The target was a bacterial carbonic anhydrase, an enzyme that interconverts carbon dioxide and bicarbonate. The site was a largely helical surface bordered by loops and the amino terminus, and the binder was an antibody Fv.

Target sequence: MSHGKFASLITCMDGRVQNAGNEFMKKTFNVDYVDVITEPGPNKILSENNLNAIVDNIYKRVDVSVFSHGSDVIAVAGHYDCAGNPVNKETQDIQTANAAKLIKAKFPDKKVIGLWIDKDFKTAEIIYTAE

Starting Fv: VH: DVQLQESGPSLVKPSQTLSLTCSVTGDSVTSDAWSWIRKFPGNRLEYMGFVNIKGKTHYNPSLKSRISITRDTSKNQYYLDLNSVTTEDTATYYCANVFLDYWGQGTLVTVSA VL: DIVLTQSPATLSVTPGNSVSLSCRASQSIVYFLHWYQQKSHESPRLLIKYASTRVSGIPSRFSGSGSGTDFTLSINSVETEDFGMYFCQQAQGPRFTFGGGTKLEIK

Heavy and light chain residues are prefixed H: and L:, unprefixed residue numbers belong to the target, and numbering is sequential along each chain. At the start, the heavy chain lay mainly against His3, Phe67 and Ser68, while the light chain covered Leu51, Asp56, Tyr59 and Lys106. All structures and effects described here were computed rather than measured. Each candidate was compared with the parent sequence, the best design up to that point, and only replacements from improved candidates were carried forward.

The first candidate changed L:phenylalanine 96 to tyrosine in CDR-L3, where the original ring rested against Phe67. The predicted effect was strongly negative. No reliable binding pose emerged, so the cause was uncertain, but an added hydroxyl can be costly in a nonpolar contact without a hydrogen-bond partner.

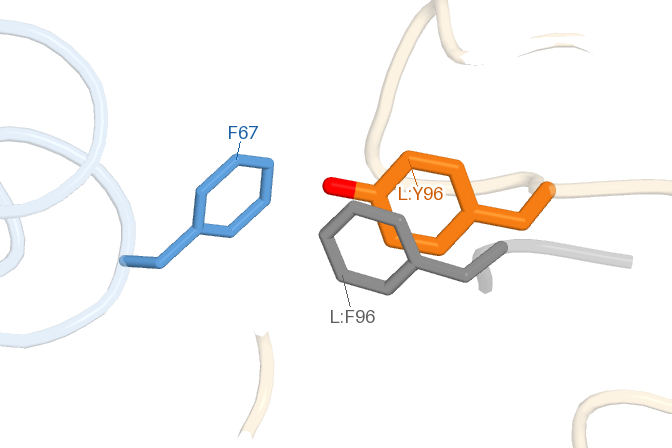
L:phenylalanine 96 to tyrosine beside Phe67, with the old side chain gray, the new one orange and the target residue blue. Throughout, dashed lines are the polar contacts of just the one model drawn; a bond that most other predictions lack is treated as absent in the text.

The next candidate combined H:isoleucine 53 to leucine, H:lysine 54 to serine and L:phenylalanine 32 to leucine. In CDR-H2, H:Ile53 contacted His3, Ser68 and His69, sharing a backbone hydrogen bond with Ser68, and H:Lys54 lay against His3. In CDR-L1, L:Phe32 met Tyr59, Leu102, Ala105 and Lys106. Together they had a strongly negative predicted effect. The Fv could not be placed with confidence, and no single replacement could be blamed.

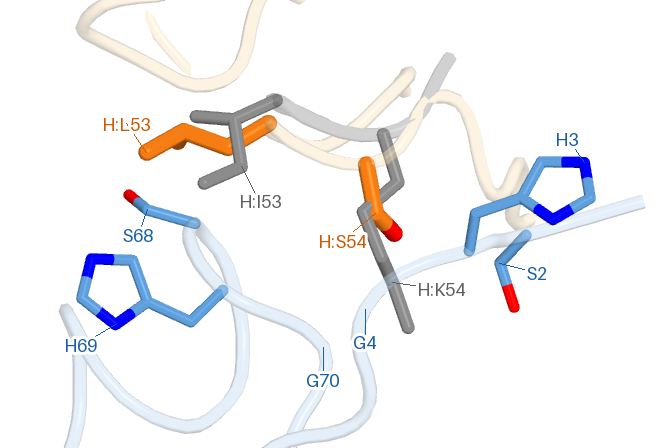
H:isoleucine 53 to leucine and H:lysine 54 to serine, near His3, Ser68 and His69.

H:threonine 30 to isoleucine and H:aspartate 32 to serine, both in CDR-H1, came with H:phenylalanine 50 to methionine in CDR-H2. The old residues had, respectively, grazed Met1, hydrogen-bonded to Ser68 and leaned on Phe67. The predicted effect was negative. The pose was too uncertain to read, although losing either the polar bond or the aromatic contact could have contributed.

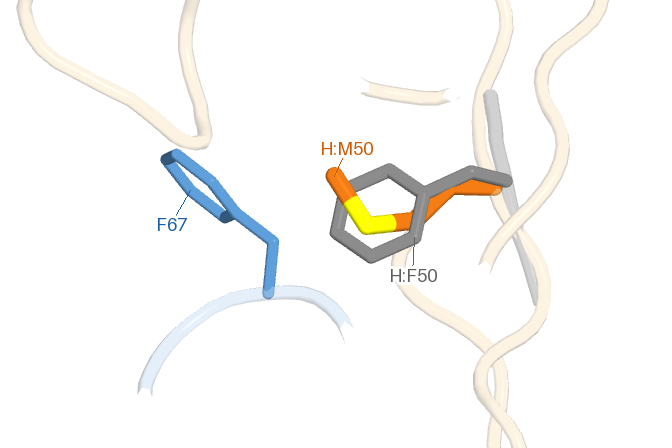
H:phenylalanine 50 to methionine beside Phe67.

In CDR-H3, H:phenylalanine 99 to leucine replaced a ring that touched Asp63, Val64 and Phe67. The predicted effect was strongly positive, and this became the parent sequence. H:Leu99 kept Asp63 and Phe67 but gave up Val64. The smaller hydrophobic side chain probably fitted more comfortably against the helix, which suggested that fit mattered more than the extent of contact.

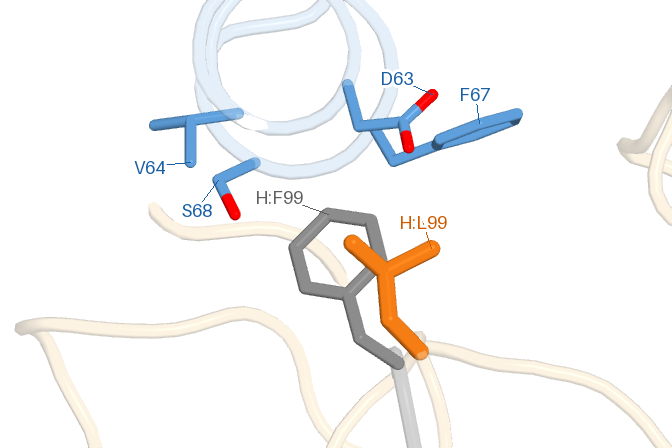
H:phenylalanine 99 to leucine among Asp63, Val64, Phe67 and Ser68.

L:tyrosine 31 to serine altered a CDR-L1 residue that lay against Leu51, Tyr59 and Leu102 and hydrogen-bonded to Tyr59. Here the predicted effect was negative. Serine only brushed Leu51, and L:Tyr50 lost its own contact with that residue. A hydroxyl on so short a side chain apparently could not match tyrosine's reach and surface.

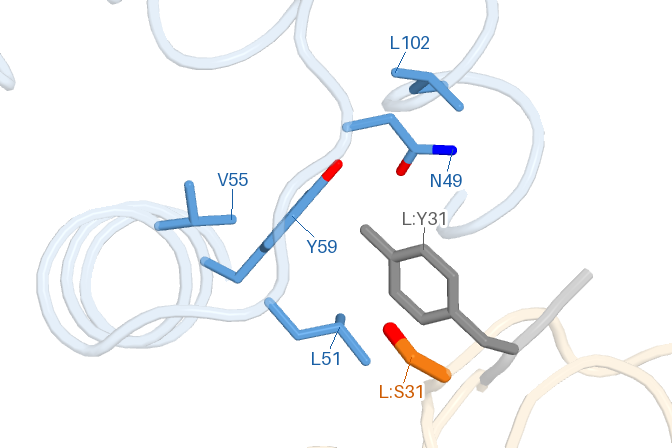
L:tyrosine 31 to serine near Leu51, Tyr59 and Leu102.

Another candidate joined H:asparagine 52 to tyrosine, L:valine 30 to arginine and L:lysine 49 to isoleucine. H:Asn52 in CDR-H2 lightly touched Phe67, Ser68 and Gly70, L:Val30 in CDR-L1 skimmed Leu102 and Ala105, and the framework residue L:Lys49 formed a salt bridge with Asp56. The predicted effect proved strongly negative, and no dependable pose remained. Added bulk and the lost charge pair were both plausible causes.

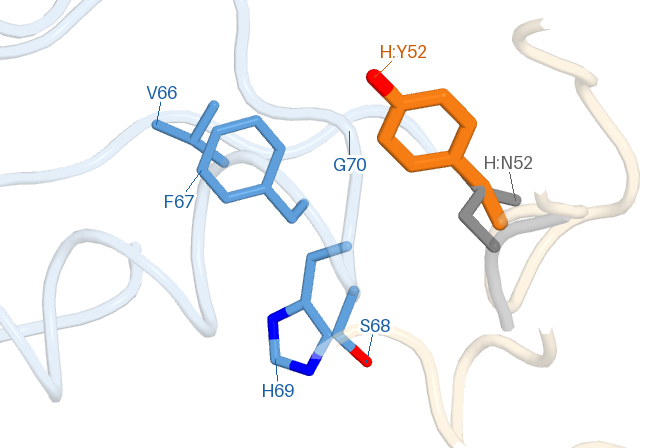
H:asparagine 52 to tyrosine alongside Phe67, Ser68 and Gly70.

L:phenylalanine 32 to tyrosine added a hydroxyl to the ring seated among Tyr59, Leu102, Ala105 and Lys106. Its predicted effect was strongly negative. The tyrosine hydrogen-bonded to the Leu102 backbone, but neighboring L:Tyr31 lost its bond to Tyr59 and its contact with Leu102. The new bond may have come at the cost of disturbing a snug arrangement of rings.

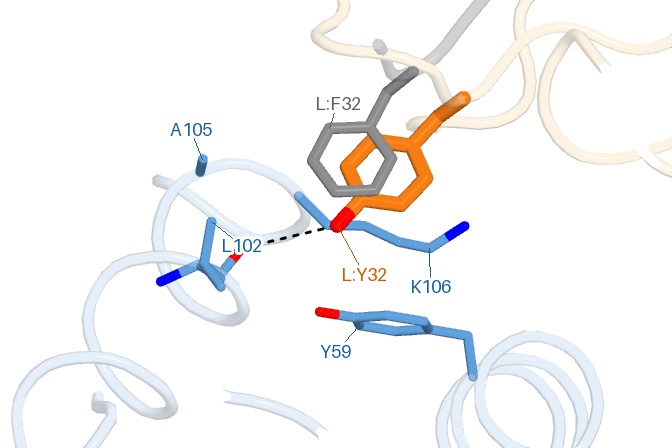
L:phenylalanine 32 to tyrosine amid Tyr59, Leu102, Ala105 and Lys106.

H:asparagine 52 to serine shortened the residue lying loosely beside Phe67, Ser68 and Gly70. The predicted effect was strongly negative, with no trustworthy pose. Such faint contacts did not explain so large a loss; the asparagine may instead have helped hold CDR-H2 in shape.

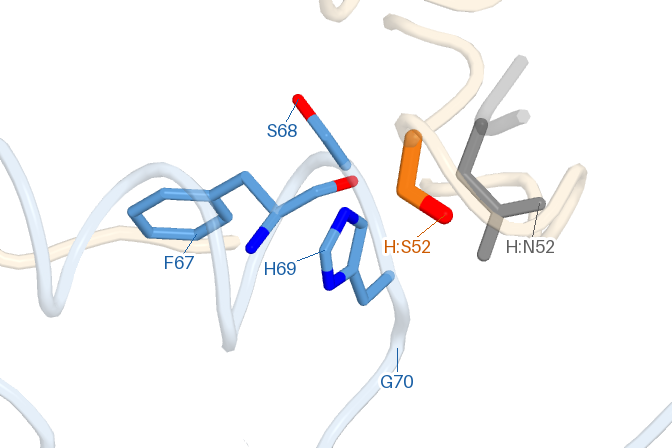
H:asparagine 52 to serine, overlaid on the parent's pose, near Phe67, Ser68, His69 and Gly70.

L:lysine 49 to leucine put a nonpolar side chain in place of Asp56's salt-bridge partner. This had a strongly negative predicted effect. Leucine made no stable target contact, and L:Tyr31 slipped away from Leu102. L:Thr53 now touched and hydrogen-bonded to Asp56, but a neutral donor seemed a poor substitute for a positive charge.

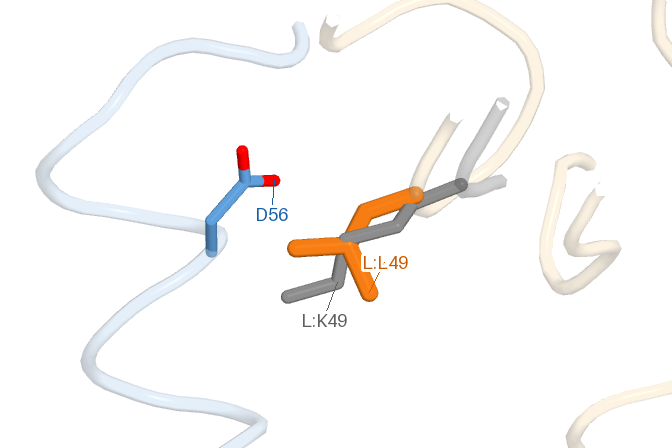
L:lysine 49 to leucine beside Asp56.

H:lysine 54 to asparagine was tried with L:threonine 53 to valine in CDR-L2 and L:alanine 91 to tyrosine in CDR-L3. In the parent, all made only glancing contacts: H:Lys54 with His3, Gly4, Lys5 and His69, L:Thr53 with Leu51, and L:Ala91 with Lys106. The predicted effect was positive, and all three entered the parent sequence. H:Asn54 settled against Ser2 and His3 and hydrogen-bonded to the backbone of His3 and Gly4. L:Val53 rested on Leu51 and L:Tyr91 hydrogen-bonded to Asp63, although H:Ala33 lost contact with Ser68. Each pairing looked chemically suitable (amide with backbone, aliphatic with aliphatic, hydroxyl with carboxylate), but none was tested alone.

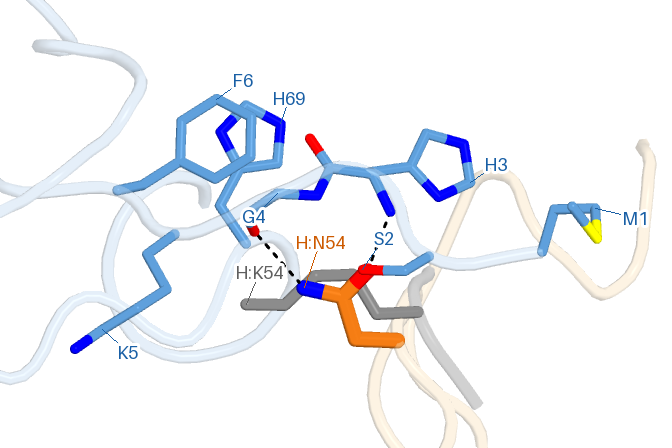
H:lysine 54 to asparagine near Ser2, His3 and Gly4.

L:tyrosine 31 to lysine exchanged the ring that contacted Leu51, Tyr59 and Leu102 for a long, charged side chain. The predicted effect was negative. Lysine kept only Leu51, and L:Phe32 lost Leu102. Gains elsewhere, including a salt bridge from H:Asp101 to Lys60, did not compensate. As with serine, losing the packing and hydrogen bond with Tyr59 was a likely cost.

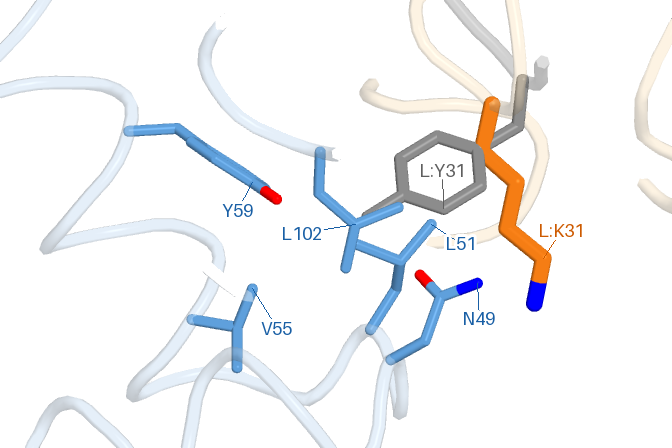
L:tyrosine 31 to lysine with Leu51, Tyr59 and Leu102.

In CDR-L3, L:proline 94 to serine changed a residue that scarcely reached Phe67 and Asp109. With a positive predicted effect, this candidate became the parent sequence. Serine lay against Phe67 and hydrogen-bonded to Asp109. New hydrogen bonds also linked L:Tyr50 to Asp63 and L:Tyr91 to Lys106, and H:Asn52 closed on Ser68, while L:Phe32 lost Leu102. Proline is rigid and cannot donate a hydrogen bond, so serine may have both supplied a donor and let the loop settle.

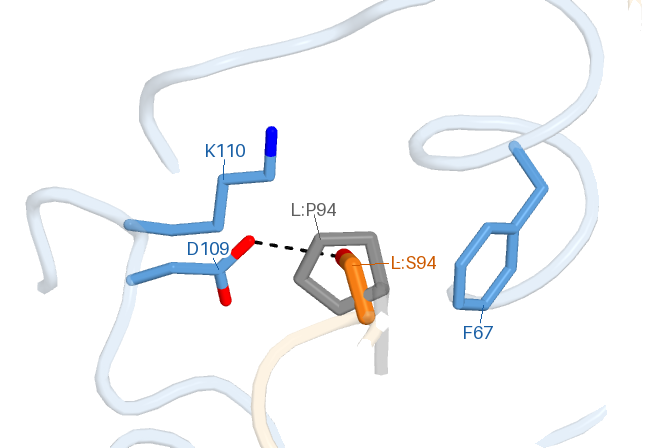
L:proline 94 to serine near Phe67, Asp109 and Lys110.

L:lysine 49 to tyrosine placed a ring at the position paired with Asp56. The predicted effect came out negative. Tyrosine contacted Lys60 instead, and although L:Tyr50 gained contacts with Asp56 and the Tyr59 backbone, others disappeared, including L:Tyr31's hydrogen bond to Tyr59. The missing positive charge, common to every replacement tried here, was the simplest explanation.

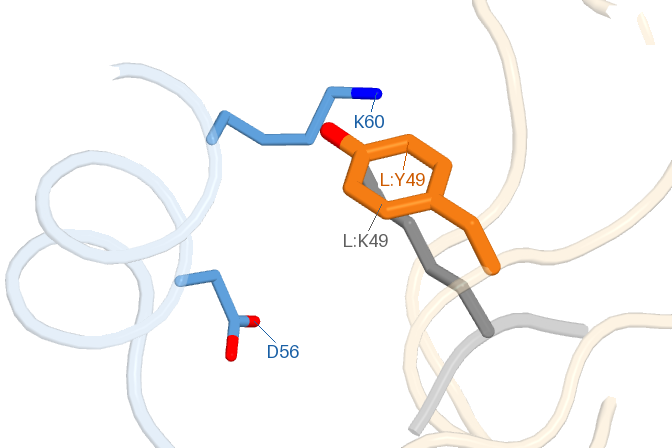
L:lysine 49 to tyrosine with Asp56 and Lys60.

L:tyrosine 50 to histidine changed a CDR-L2 residue that touched Leu51, Tyr59 and Lys106 and hydrogen-bonded to Asp63. The predicted effect was strongly negative. Histidine kept Leu51 and Tyr59 and bonded to Asp56, but lost Asp63 and Lys106, while L:Ser94 lost its bond to Asp109. The smaller ring was probably too short to span the same surface.

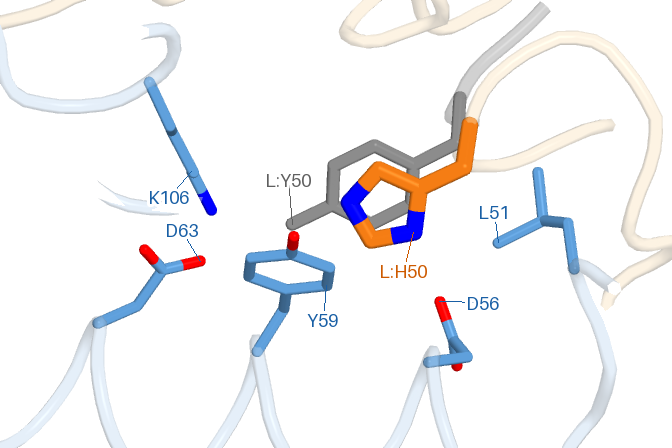
L:tyrosine 50 to histidine among Leu51, Asp56, Tyr59, Asp63 and Lys106.

L:glycine 93 to aspartate added a side chain where the CDR-L3 backbone hydrogen-bonded to that of Lys106. A negative predicted effect followed. That bond vanished, aspartate merely grazed Pro108 and Asp109, and L:Gln92 lost contact with Lys106. The loop may have needed glycine's conformational freedom, and Asp109 may have repelled the new charge.

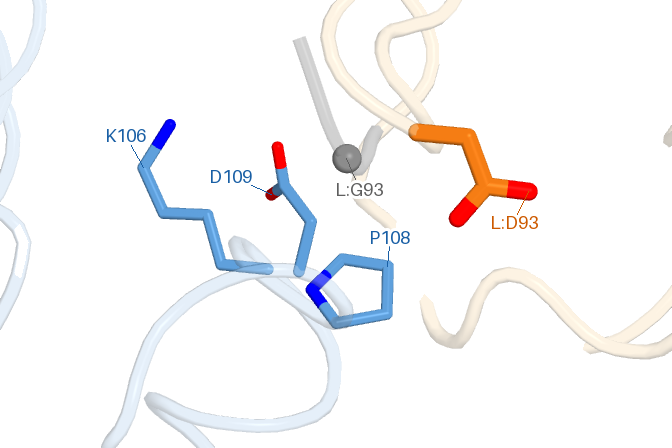
L:glycine 93 to aspartate near Lys106, Pro108 and Asp109.

L:tyrosine 50 to leucine substituted an aliphatic side chain for the ring linking Leu51, Tyr59, Asp63 and Lys106. Its predicted effect was negative. Leucine lay against Val55, Asp56 and Tyr59, and despite added packing nearby, the bond from L:Ser94 to Asp109 again disappeared. Like histidine, leucine missed Asp63 and Lys106, suggesting that tyrosine's length and hydroxyl mattered.

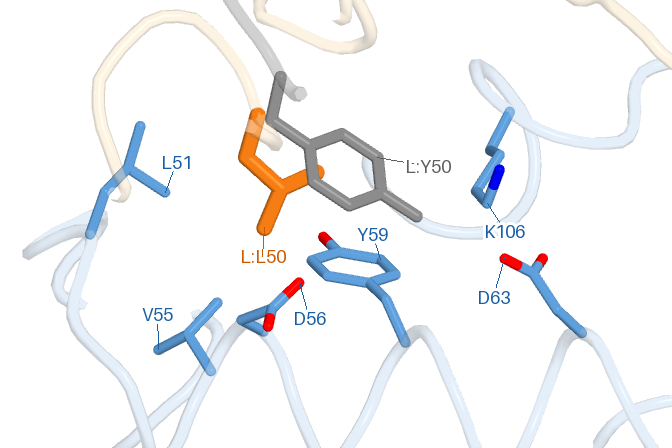
L:tyrosine 50 to leucine with Val55, Asp56, Tyr59, Asp63 and Lys106.

H:asparagine 52 to aspartate was combined with H:leucine 99 to isoleucine and L:tyrosine 91 to leucine. H:Asn52 had rested on Ser68, H:Leu99 and L:Tyr91 both touched Asp63 and Phe67, and L:Tyr91 hydrogen-bonded to Asp63 and Lys106. The joint predicted effect was strongly negative. H:Asp52 only skimmed Phe67, Ser68 and Gly70, H:Ile99 kept just Asp63, and L:Leu91 hardly reached Lys106. L:Tyr50 also lost its bond to Asp63. Looser packing around Phe67 and the missing hydrogen bonds probably contributed, though each replacement's share was unknown.

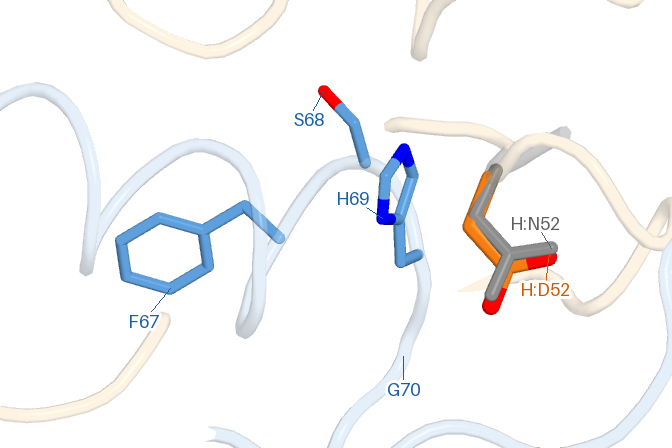
H:asparagine 52 to aspartate near Phe67, Ser68, His69 and Gly70.

The best design overall carried H:Asn54, H:Leu99, L:Val53, L:Tyr91 and L:Ser94. Their combined predicted effect relative to the start was strongly positive, and the interface was modelled with confidence.

Final Fv: VH: DVQLQESGPSLVKPSQTLSLTCSVTGDSVTSDAWSWIRKFPGNRLEYMGFVNINGKTHYNPSLKSRISITRDTSKNQYYLDLNSVTTEDTATYYCANVLLDYWGQGTLVTVSA VL: DIVLTQSPATLSVTPGNSVSLSCRASQSIVYFLHWYQQKSHESPRLLIKYASVRVSGIPSRFSGSGSGTDFTLSINSVETEDFGMYFCQQYQGSRFTFGGGTKLEIK

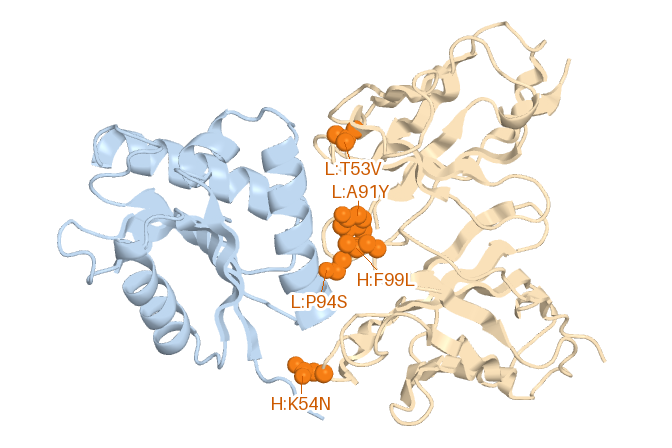
The whole final complex, with the target pale blue, the binder pale orange and side chains that differ from the start as orange spheres.

Against this target, the predictions favored a hydrophobic surround for Phe67, built from H:Phe50, H:Val98, H:Leu99 and L:Phe96, with leucine preferred to phenylalanine at H:99. Around Tyr59 they favored the aromatic side chains L:Tyr31, L:Phe32 and L:Tyr50. The acidic residues were best met by a positive charge or hydroxyl donors: L:Lys49 for Asp56, L:Tyr50 for Asp63 and L:Ser94 for Asp109. H:Asn52 and L:Gly93 were best retained, possibly for loop shape. An amide at H:54 facing the amino-terminal backbone, a small hydrophobe at L:53 against Leu51 and a tyrosine at L:91 reaching Asp63 and Lys106 were favored as a group.

The predictions argued against adding hydroxyls to L:Phe32 or L:Phe96, giving up the tyrosines at L:31 or L:50, neutralizing L:Lys49, shortening H:Asn52 or placing an acid at L:93. They favored new contacts from previously loose positions, provided the aromatic packing and the salt bridge stayed largely intact.